Biochemist: The target is the co-chaperonin GroES: MNIKPLADRVLIEPISIEDKTESGIILPDTADKEKPEQGRVIEVGPGRPNKPMGVKKGDKVLFTKYGPNEIKIDNKEYLIAREEDILAILE

The starting design is a nanobody: DVQLVESGGGLVNPGGSLRLSCAASGRTSSIFTMGWFRQAPGKEREFVVAIIGGVIIHDAVSLEGRFTISRDNAKNTVYLQINSLRPEDTAVYYCASFGRGRIPRVSADNSYGYWGQGTLVTVSS

Predicted starting complex, target first:
Amino acid sequence: MNIKPLADRVLIEPISIEDKTESGIILPDTADKEKPEQGRVIEVGPGRPNKPMGVKKGDKVLFTKYGPNEIKIDNKEYLIAREEDILAILE
Amino acid sequence: DVQLVESGGGLVNPGGSLRLSCAASGRTSSIFTMGWFRQAPGKEREFVVAIIGGVIIHDAVSLEGRFTISRDNAKNTVYLQINSLRPEDTAVYYCASFGRGRIPRVSADNSYGYWGQGTLVTVSS
Repeated sequence: MNIKPLADRVLIEPISIEDKTESGIILPDTADKEKPEQGRVIEVGPGRPNKPMGVKKGDKVLFTKYGPNEIKIDNKEYLIAREEDILAILE
Repeated sequence: DVQLVESGGGLVNPGGSLRLSCAASGRTSSIFTMGWFRQAPGKEREFVVAIIGGVIIHDAVSLEGRFTISRDNAKNTVYLQINSLRPEDTAVYYCASFGRGRIPRVSADNSYGYWGQGTLVTVSS
């Protein structure tokens, strides 16, 4: 698979909540309208002129649920997101 | 632009509980993230827990659910409840907030642009 995102796009492989580590990610009940999702950055676009990308391959990221577009590659689902859809790097 | 003030530290017995508060003033809480760090004597400052977009992120299994973060948006205040306190929890506890702009790395203290002065928690041995 050789997908190269353009501009500020990022290719993300979704991570299920059940796949979290022992330290875990705890989802509070009080923020129920827009629950963020998690994923692993697979590929990163080159960025825009004078705006280098703030994420790199392998980063575990938290991103908005409704921002990214789904893409299917070899029967596996990925997401194409804009960098602005990414809220934080979890490391 | 944001000022953070911690309170609630003090001397406690092992097994006890303590609630720390972090009050934010200045720029409102529209998009910033708040987290807690601690620094024990002779050690580097370490990440404890953060709340980002309604999601709670803990650093390590060693915390074992003893640390609970919560947020009161009306008061612009974040709380850290610490239960089952142990002598190794003795540290200065800092709250911190991300600056605007770049994507924060949650456990990296250099991603946080605003810091409180810290509140001392001492657990007697």

How does it sit?

Structural biologist: Numbering each chain sequentially, the binder's CDR3 runs along a target strand, with Pro104 and Val106 making backbone hydrogen bonds to target Ile89. Binder Ile103 packs alongside, and binder Arg105 forms salt bridges with target Asp59 and Glu91. CDR2 touches target Ile26, Pro36, Leu62, Ala88 and Leu90. All structures and effects here are computed by a prediction model, with nothing measured in a lab.

Biochemist: Each variant is compared with the template, the best design so far. What does I56V do in CDR2?

Structural biologist: Predicted binding is essentially unchanged, so the template stays. Binder Ile56 packs against target Ile26 and shares a backbone hydrogen bond with it. With the shorter valine, the pose shifts and the residue only grazes target Ser23 and Ile25, suggesting that the original contact is dispensable.

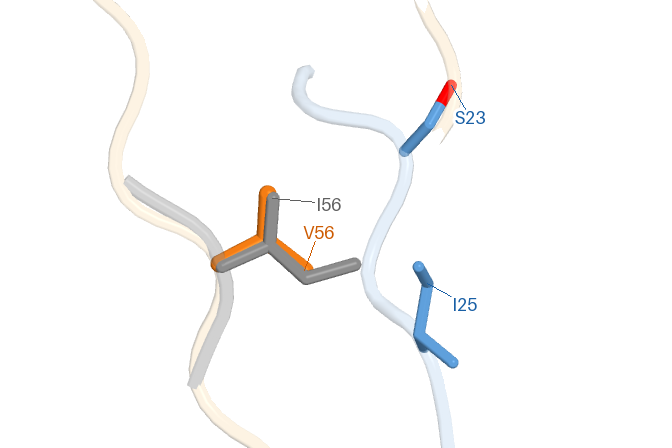
I56V near target Ser23 and Ile25, with the old binder overlaid on the new pose; close-ups show old side chains in gray, new ones in orange and target residues in blue. Dashes in these pictures mark polar contacts in a single prediction; a bond that most other predictions lack is treated as absent in the text.

Biochemist: What about I56A, I103F and S107T together?

Structural biologist: That is a predicted loss, with no reliable pose. In the template, binder Ile103 nestles among target Glu83, Ile86, Ala88 and Ile89, and binder Ser107 hydrogen-bonds to target Glu91. Phenylalanine may be too bulky at 103, but the three effects cannot be separated.

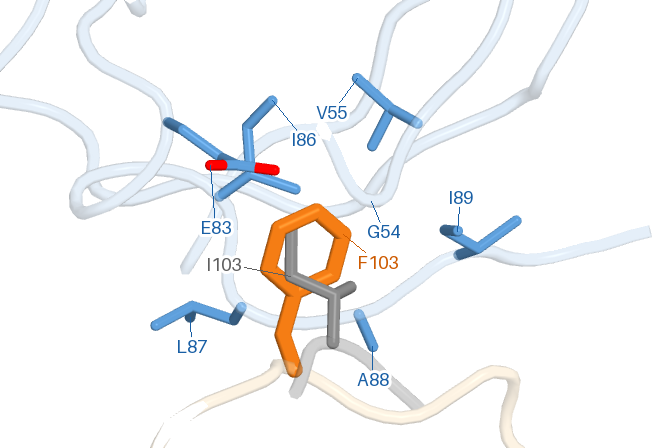
I103F with target Glu83, Ile86, Ala88 and Ile89.

Biochemist: And I56H?

Structural biologist: It is predicted to bind more tightly and becomes the template. The pose shifts, and binder residue 56 leaves target Ile26 to pack against target Gln38 and Leu62. Histidine also hydrogen-bonds to Gln38, which an isoleucine side chain cannot do. Binder His58 replaces Ile57 against target Leu90 and bonds to its backbone, so the benefit may reflect the whole rearrangement.

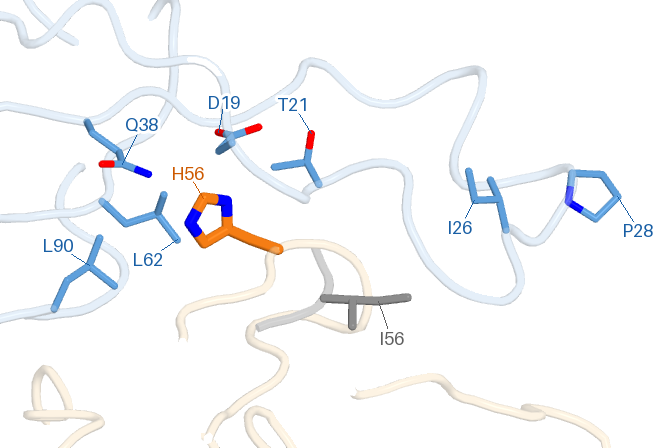
I56H with target Ile26, Gln38, Leu62 and Leu90.

Biochemist: How do I57W, D59E and S107R fare?

Structural biologist: They bring a large predicted gain, and all three are carried forward. The pose moves again. Where binder Ile57 touches only target Ser23, tryptophan spreads across target Glu34, Lys35, Pro36, Leu62 and Leu87. Binder Glu59 reaches target Leu62, whereas the shorter aspartate has no stable contact. Binder Arg107 hydrogen-bonds to the backbone of target Leu90, which serine only brushes. Binder His56 and His58 lose their hold on target Leu62 and Leu90, respectively. A broad aromatic ring plausibly suits this largely nonpolar patch, though no mutation can take the credit alone.

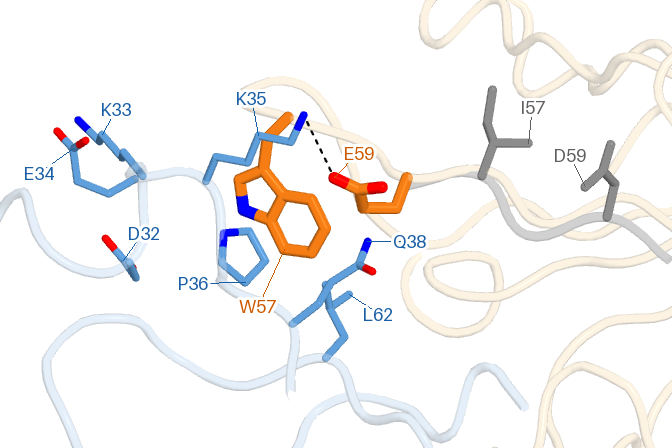
I57W and D59E near target Glu34, Lys35, Pro36 and Leu62, with the old binder overlaid on the new pose.

Biochemist: What happens with H56D, I103F and R105Y?

Structural biologist: The predicted loss is large, and no pose is trustworthy. Binder His56 has no stable contact in this template, but binder Ile103 is well packed. Binder Arg105 pairs with target Asp59, hydrogen-bonds to the backbone of target Gly54 and lies against target Ile89. Disturbing either CDR3 residue could be responsible.

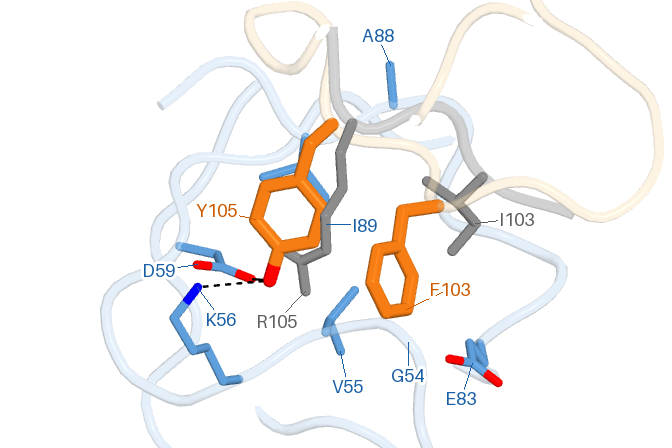
R105Y and I103F with target Gly54, Asp59, Glu83 and Ile89.

Biochemist: And R105D by itself?

Structural biologist: It is predicted to bind much more weakly, with no dependable pose. Binder Arg105 sits near the like-charged target Lys56, yet reversing its charge does not help. Aspartate probably repels target Asp59 and lacks the reach to replace arginine's other contacts.

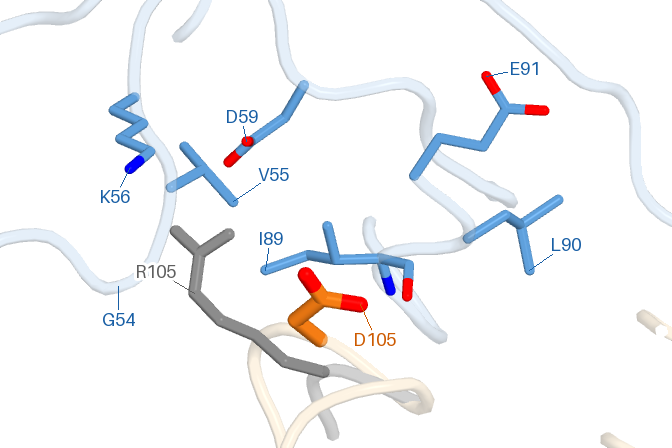
R105D overlaid on the template's pose, with target Gly54, Lys56, Asp59 and Ile89.

Biochemist: What does R102G do nearby?

Structural biologist: Predicted binding stays about level, and the template is kept. Binder Arg102 forms a salt bridge with target Glu83, while glycine makes no lasting contact. That bridge apparently contributes little.

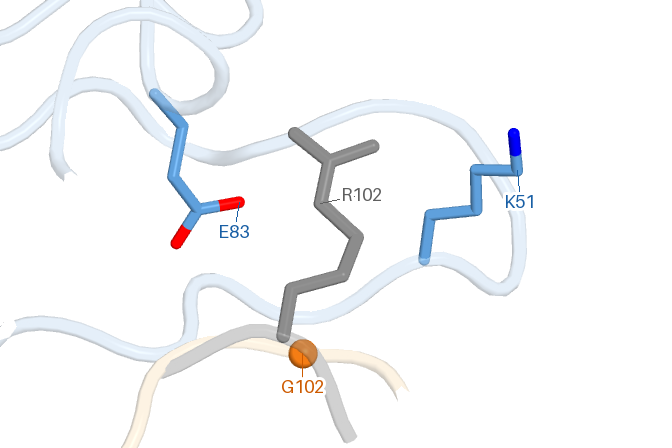
R102G with target Lys51 and Glu83.

Biochemist: And R105P?

Structural biologist: A large predicted loss, without a credible pose. Proline can supply neither arginine's bridge to target Asp59 nor its hydrogen bond to target Gly54. It may also distort the binder backbone between the two residues that pair with target Ile89.

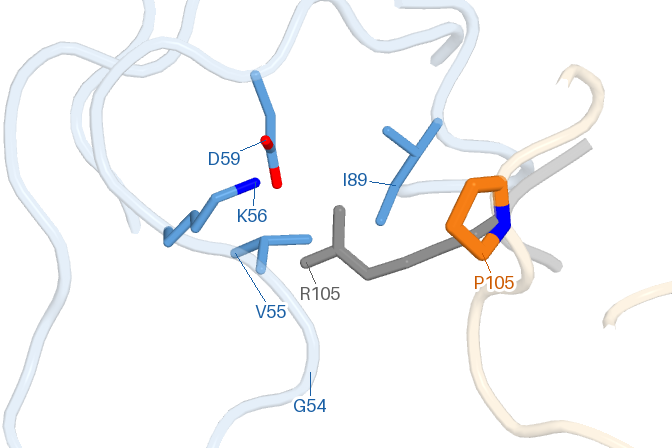
R105P with target Gly54, Asp59 and Ile89.

Biochemist: How about I52W in CDR2?

Structural biologist: This variant is predicted to bind far more weakly. Binder Ile52 packs against target Leu62 and Ala88, and tryptophan keeps Leu62 but trades Ala88 for Leu90. Binder Trp57 then loses target Leu87, and binder Glu59 loses Leu62. The extra bulk seems to displace useful neighbors.

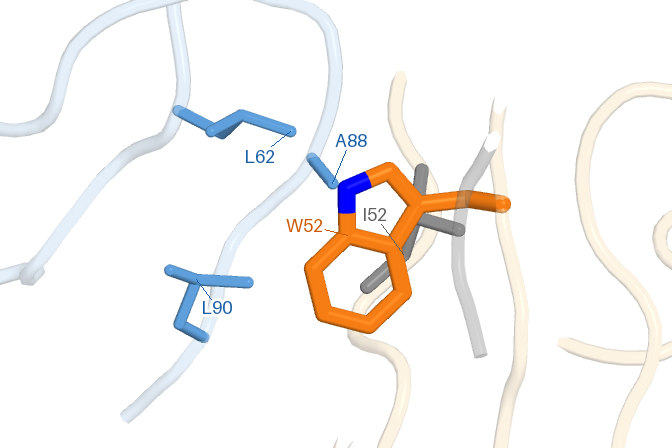
I52W with target Leu62, Ala88 and Leu90.

Biochemist: And G53Q, next door?

Structural biologist: That gives a predicted gain and becomes the template. Neither glycine nor glutamine makes a steady contact with the target, and binder Ile52 loses target Ala88, so the contacts do not explain it. Replacing glycine might restrain the loop, but that is conjecture.

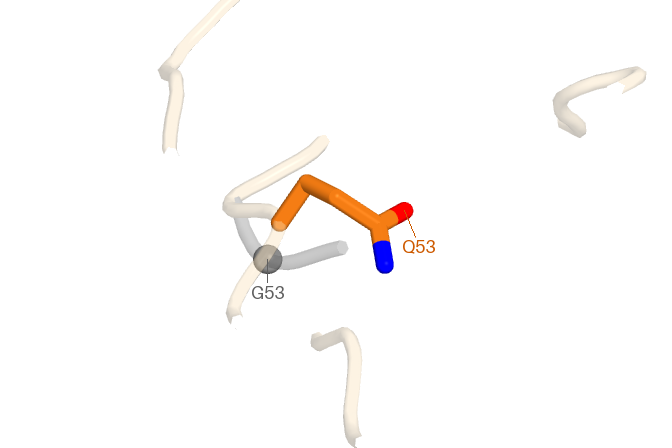
G53Q, with no target residue close enough to be drawn.

Biochemist: What comes of W57N, R102I and R105A?

Structural biologist: Much weaker binding is predicted, and the pose is unreliable. The binder gives up Trp57's broad packing surface and the charged side chains of Arg102 and Arg105, which pair with target Glu83 and Asp59. Since glycine is tolerated at 102, the other two mutations are likelier causes.

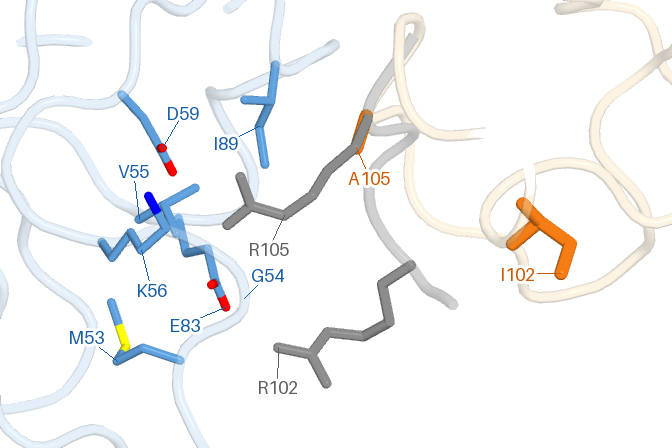
R102I and R105A overlaid on the template's pose, with target Gly54, Asp59, Glu83 and Ile89.

Biochemist: What about P104L?

Structural biologist: It produces a large predicted loss and no convincing pose. Binder Pro104 rests on target Ala88 and makes a backbone hydrogen bond with target Ile89. Leucine is also nonpolar, so proline's compact, rigid ring probably matters, holding the backbone ready to pair.

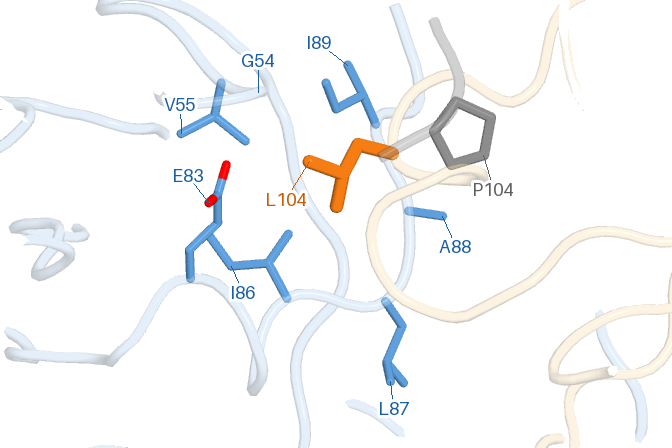
P104L with target Leu87, Ala88 and Ile89.

Biochemist: And E59S, I103R and P104T?

Structural biologist: Together they are predicted to bind much more weakly, again without a reliable pose. In the template, binder Glu59 bridges to target Lys35, which serine cannot do. Arginine puts a charge where binder Ile103 meets mostly nonpolar residues, and threonine removes the proline ring. Any of these could contribute.

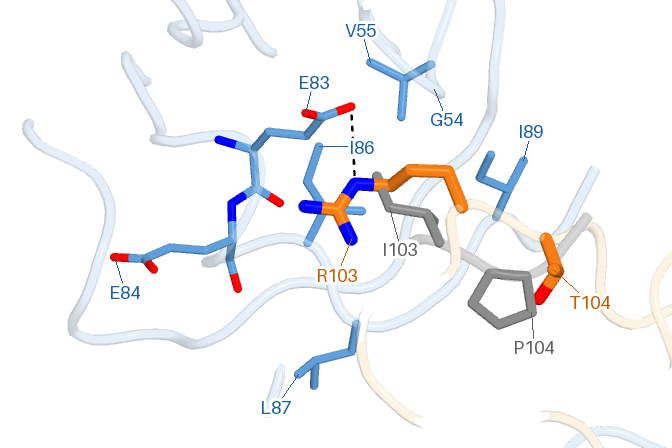
I103R and P104T with target Glu83, Ile86, Leu87 and Ile89.

Biochemist: How do R102A, I103D and R107Q turn out?

Structural biologist: The result is a large predicted loss with no settled pose. Aspartate at binder position 103 would face nonpolar target Ile86 and Ile89 and acidic Glu83, a likely mismatch. However, binder Arg102's salt bridge also goes, and Arg107's hydrogen bond to target Leu90 is at risk, so the cause remains open.

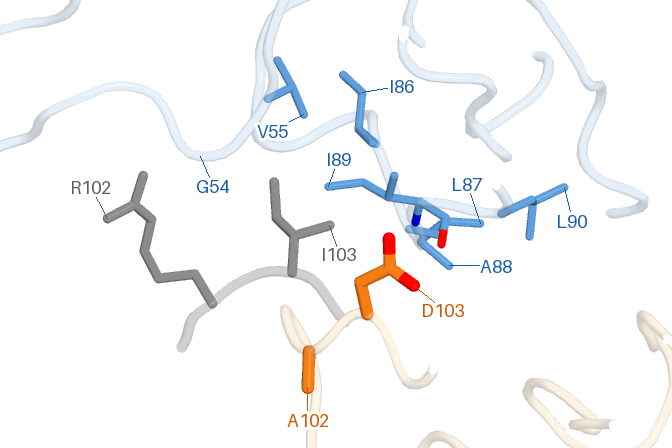
I103D and R102A overlaid on the template's pose, with target Ile86, Ala88 and Ile89.

Biochemist: What does R105Y do alone?

Structural biologist: It is predicted to bind far more weakly. Tyrosine still packs against target Ile89, but the bonds to target Asp59 and Gly54 vanish, and binder framework residue Val61 loses target Leu90. With the aspartate and proline variants, this suggests that the site needs arginine's charged, hydrogen-bonding tip. This mutation might also account for the earlier triple variant containing it.

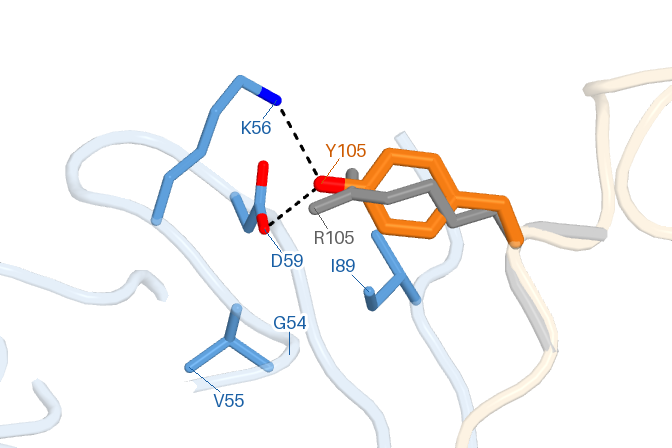
R105Y with target Gly54, Lys56, Asp59 and Ile89.

Biochemist: And H56T?

Structural biologist: Here the prediction is a large loss. Binder His56 now packs against target Glu34, whereas threonine only skims target Ile26 and Pro28. In the shifted pose, binder Val55 gains target Pro36, but binder Trp57 exchanges target Glu34, Lys35 and Leu87 for Ile25. Histidine may help keep the tryptophan seated, which could explain why a small residue is tolerated only in the starting design.

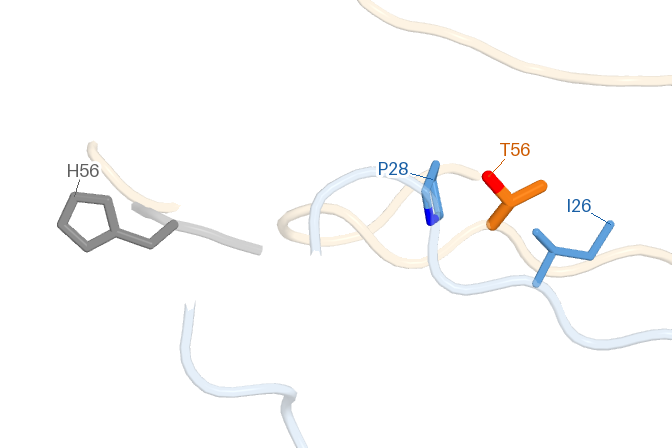
H56T near target Ile26 and Pro28, with the old binder overlaid on the new pose.

Biochemist: What about R107Y?

Structural biologist: That variant is predicted to bind much more weakly. Tyrosine packs against target Ile89, Leu90 and Glu91 but lacks arginine's hydrogen bond to the Leu90 backbone. The pose shifts, and although CDR2 finds some new contacts, binder His56 and Trp57 both leave target Glu34, and Trp57 leaves Lys35. Local packing apparently comes at the expense of the overall fit.

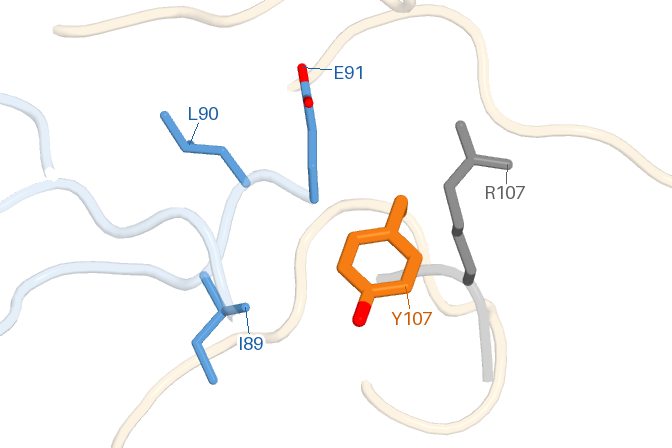
R107Y with target Ile89, Leu90 and Glu91.

Biochemist: And E59R?

Structural biologist: It gives a predicted loss. Binder Glu59 bridges to target Lys35 and packs against target Leu62, while arginine only grazes target Gln38 and Leu62. The pose moves, separating binder Trp57 from Lys35 and binder Val61 from target Leu90. A positive charge probably sits poorly beside that lysine.

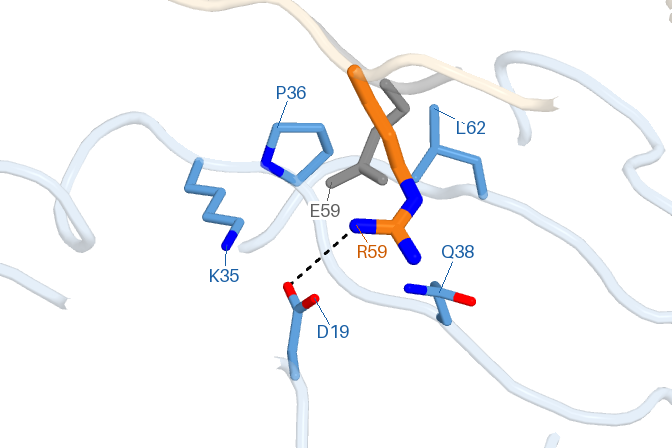
E59R with target Lys35, Gln38 and Leu62.

Biochemist: Which design is best overall?

Structural biologist: The one carrying G53Q, I56H, I57W, D59E and S107R, which has a confidently modelled interface and is predicted to bind much more tightly than the start: DVQLVESGGGLVNPGGSLRLSCAASGRTSSIFTMGWFRQAPGKEREFVVAIIQGVHWHEAVSLEGRFTISRDNAKNTVYLQINSLRPEDTAVYYCASFGRGRIPRVRADNSYGYWGQGTLVTVSS

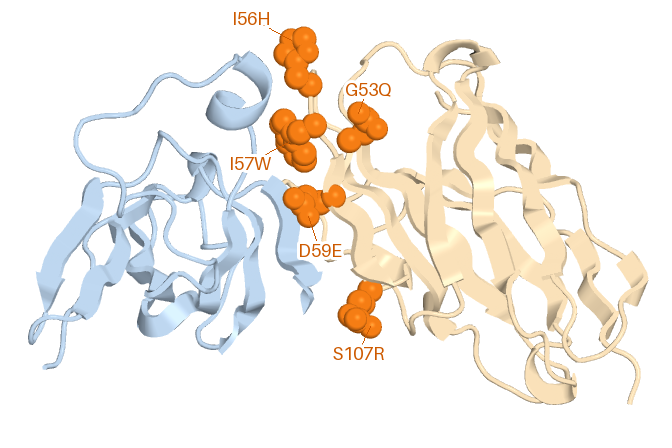
The final complex, with the target in pale blue, the binder in pale orange and side chains that differ from the start as orange spheres.

Biochemist: What does this target want from a binder?

Structural biologist: The predictions favor a CDR3 that pairs backbones with target Ile89 through binder Pro104 and Val106. They favor arginine at 105 for target Asp59 and Gly54, and at 107 for the Leu90 backbone. An aliphatic residue looks suitable at 103, though it changes only in combinations, and the charge at 102 appears optional.

In CDR2, they favor a broad aromatic at 57 over target Pro36, Leu62 and Leu87, also untested alone, supported by histidine at 56 and an acidic residue at 59 facing target Lys35. Glutamine is preferred to glycine at 53, for unclear reasons. They argue against extra bulk at 52, replacing Pro104 or Arg105, reversing the charge at 59, and mutations such as H56T or R107Y that unseat binder Trp57.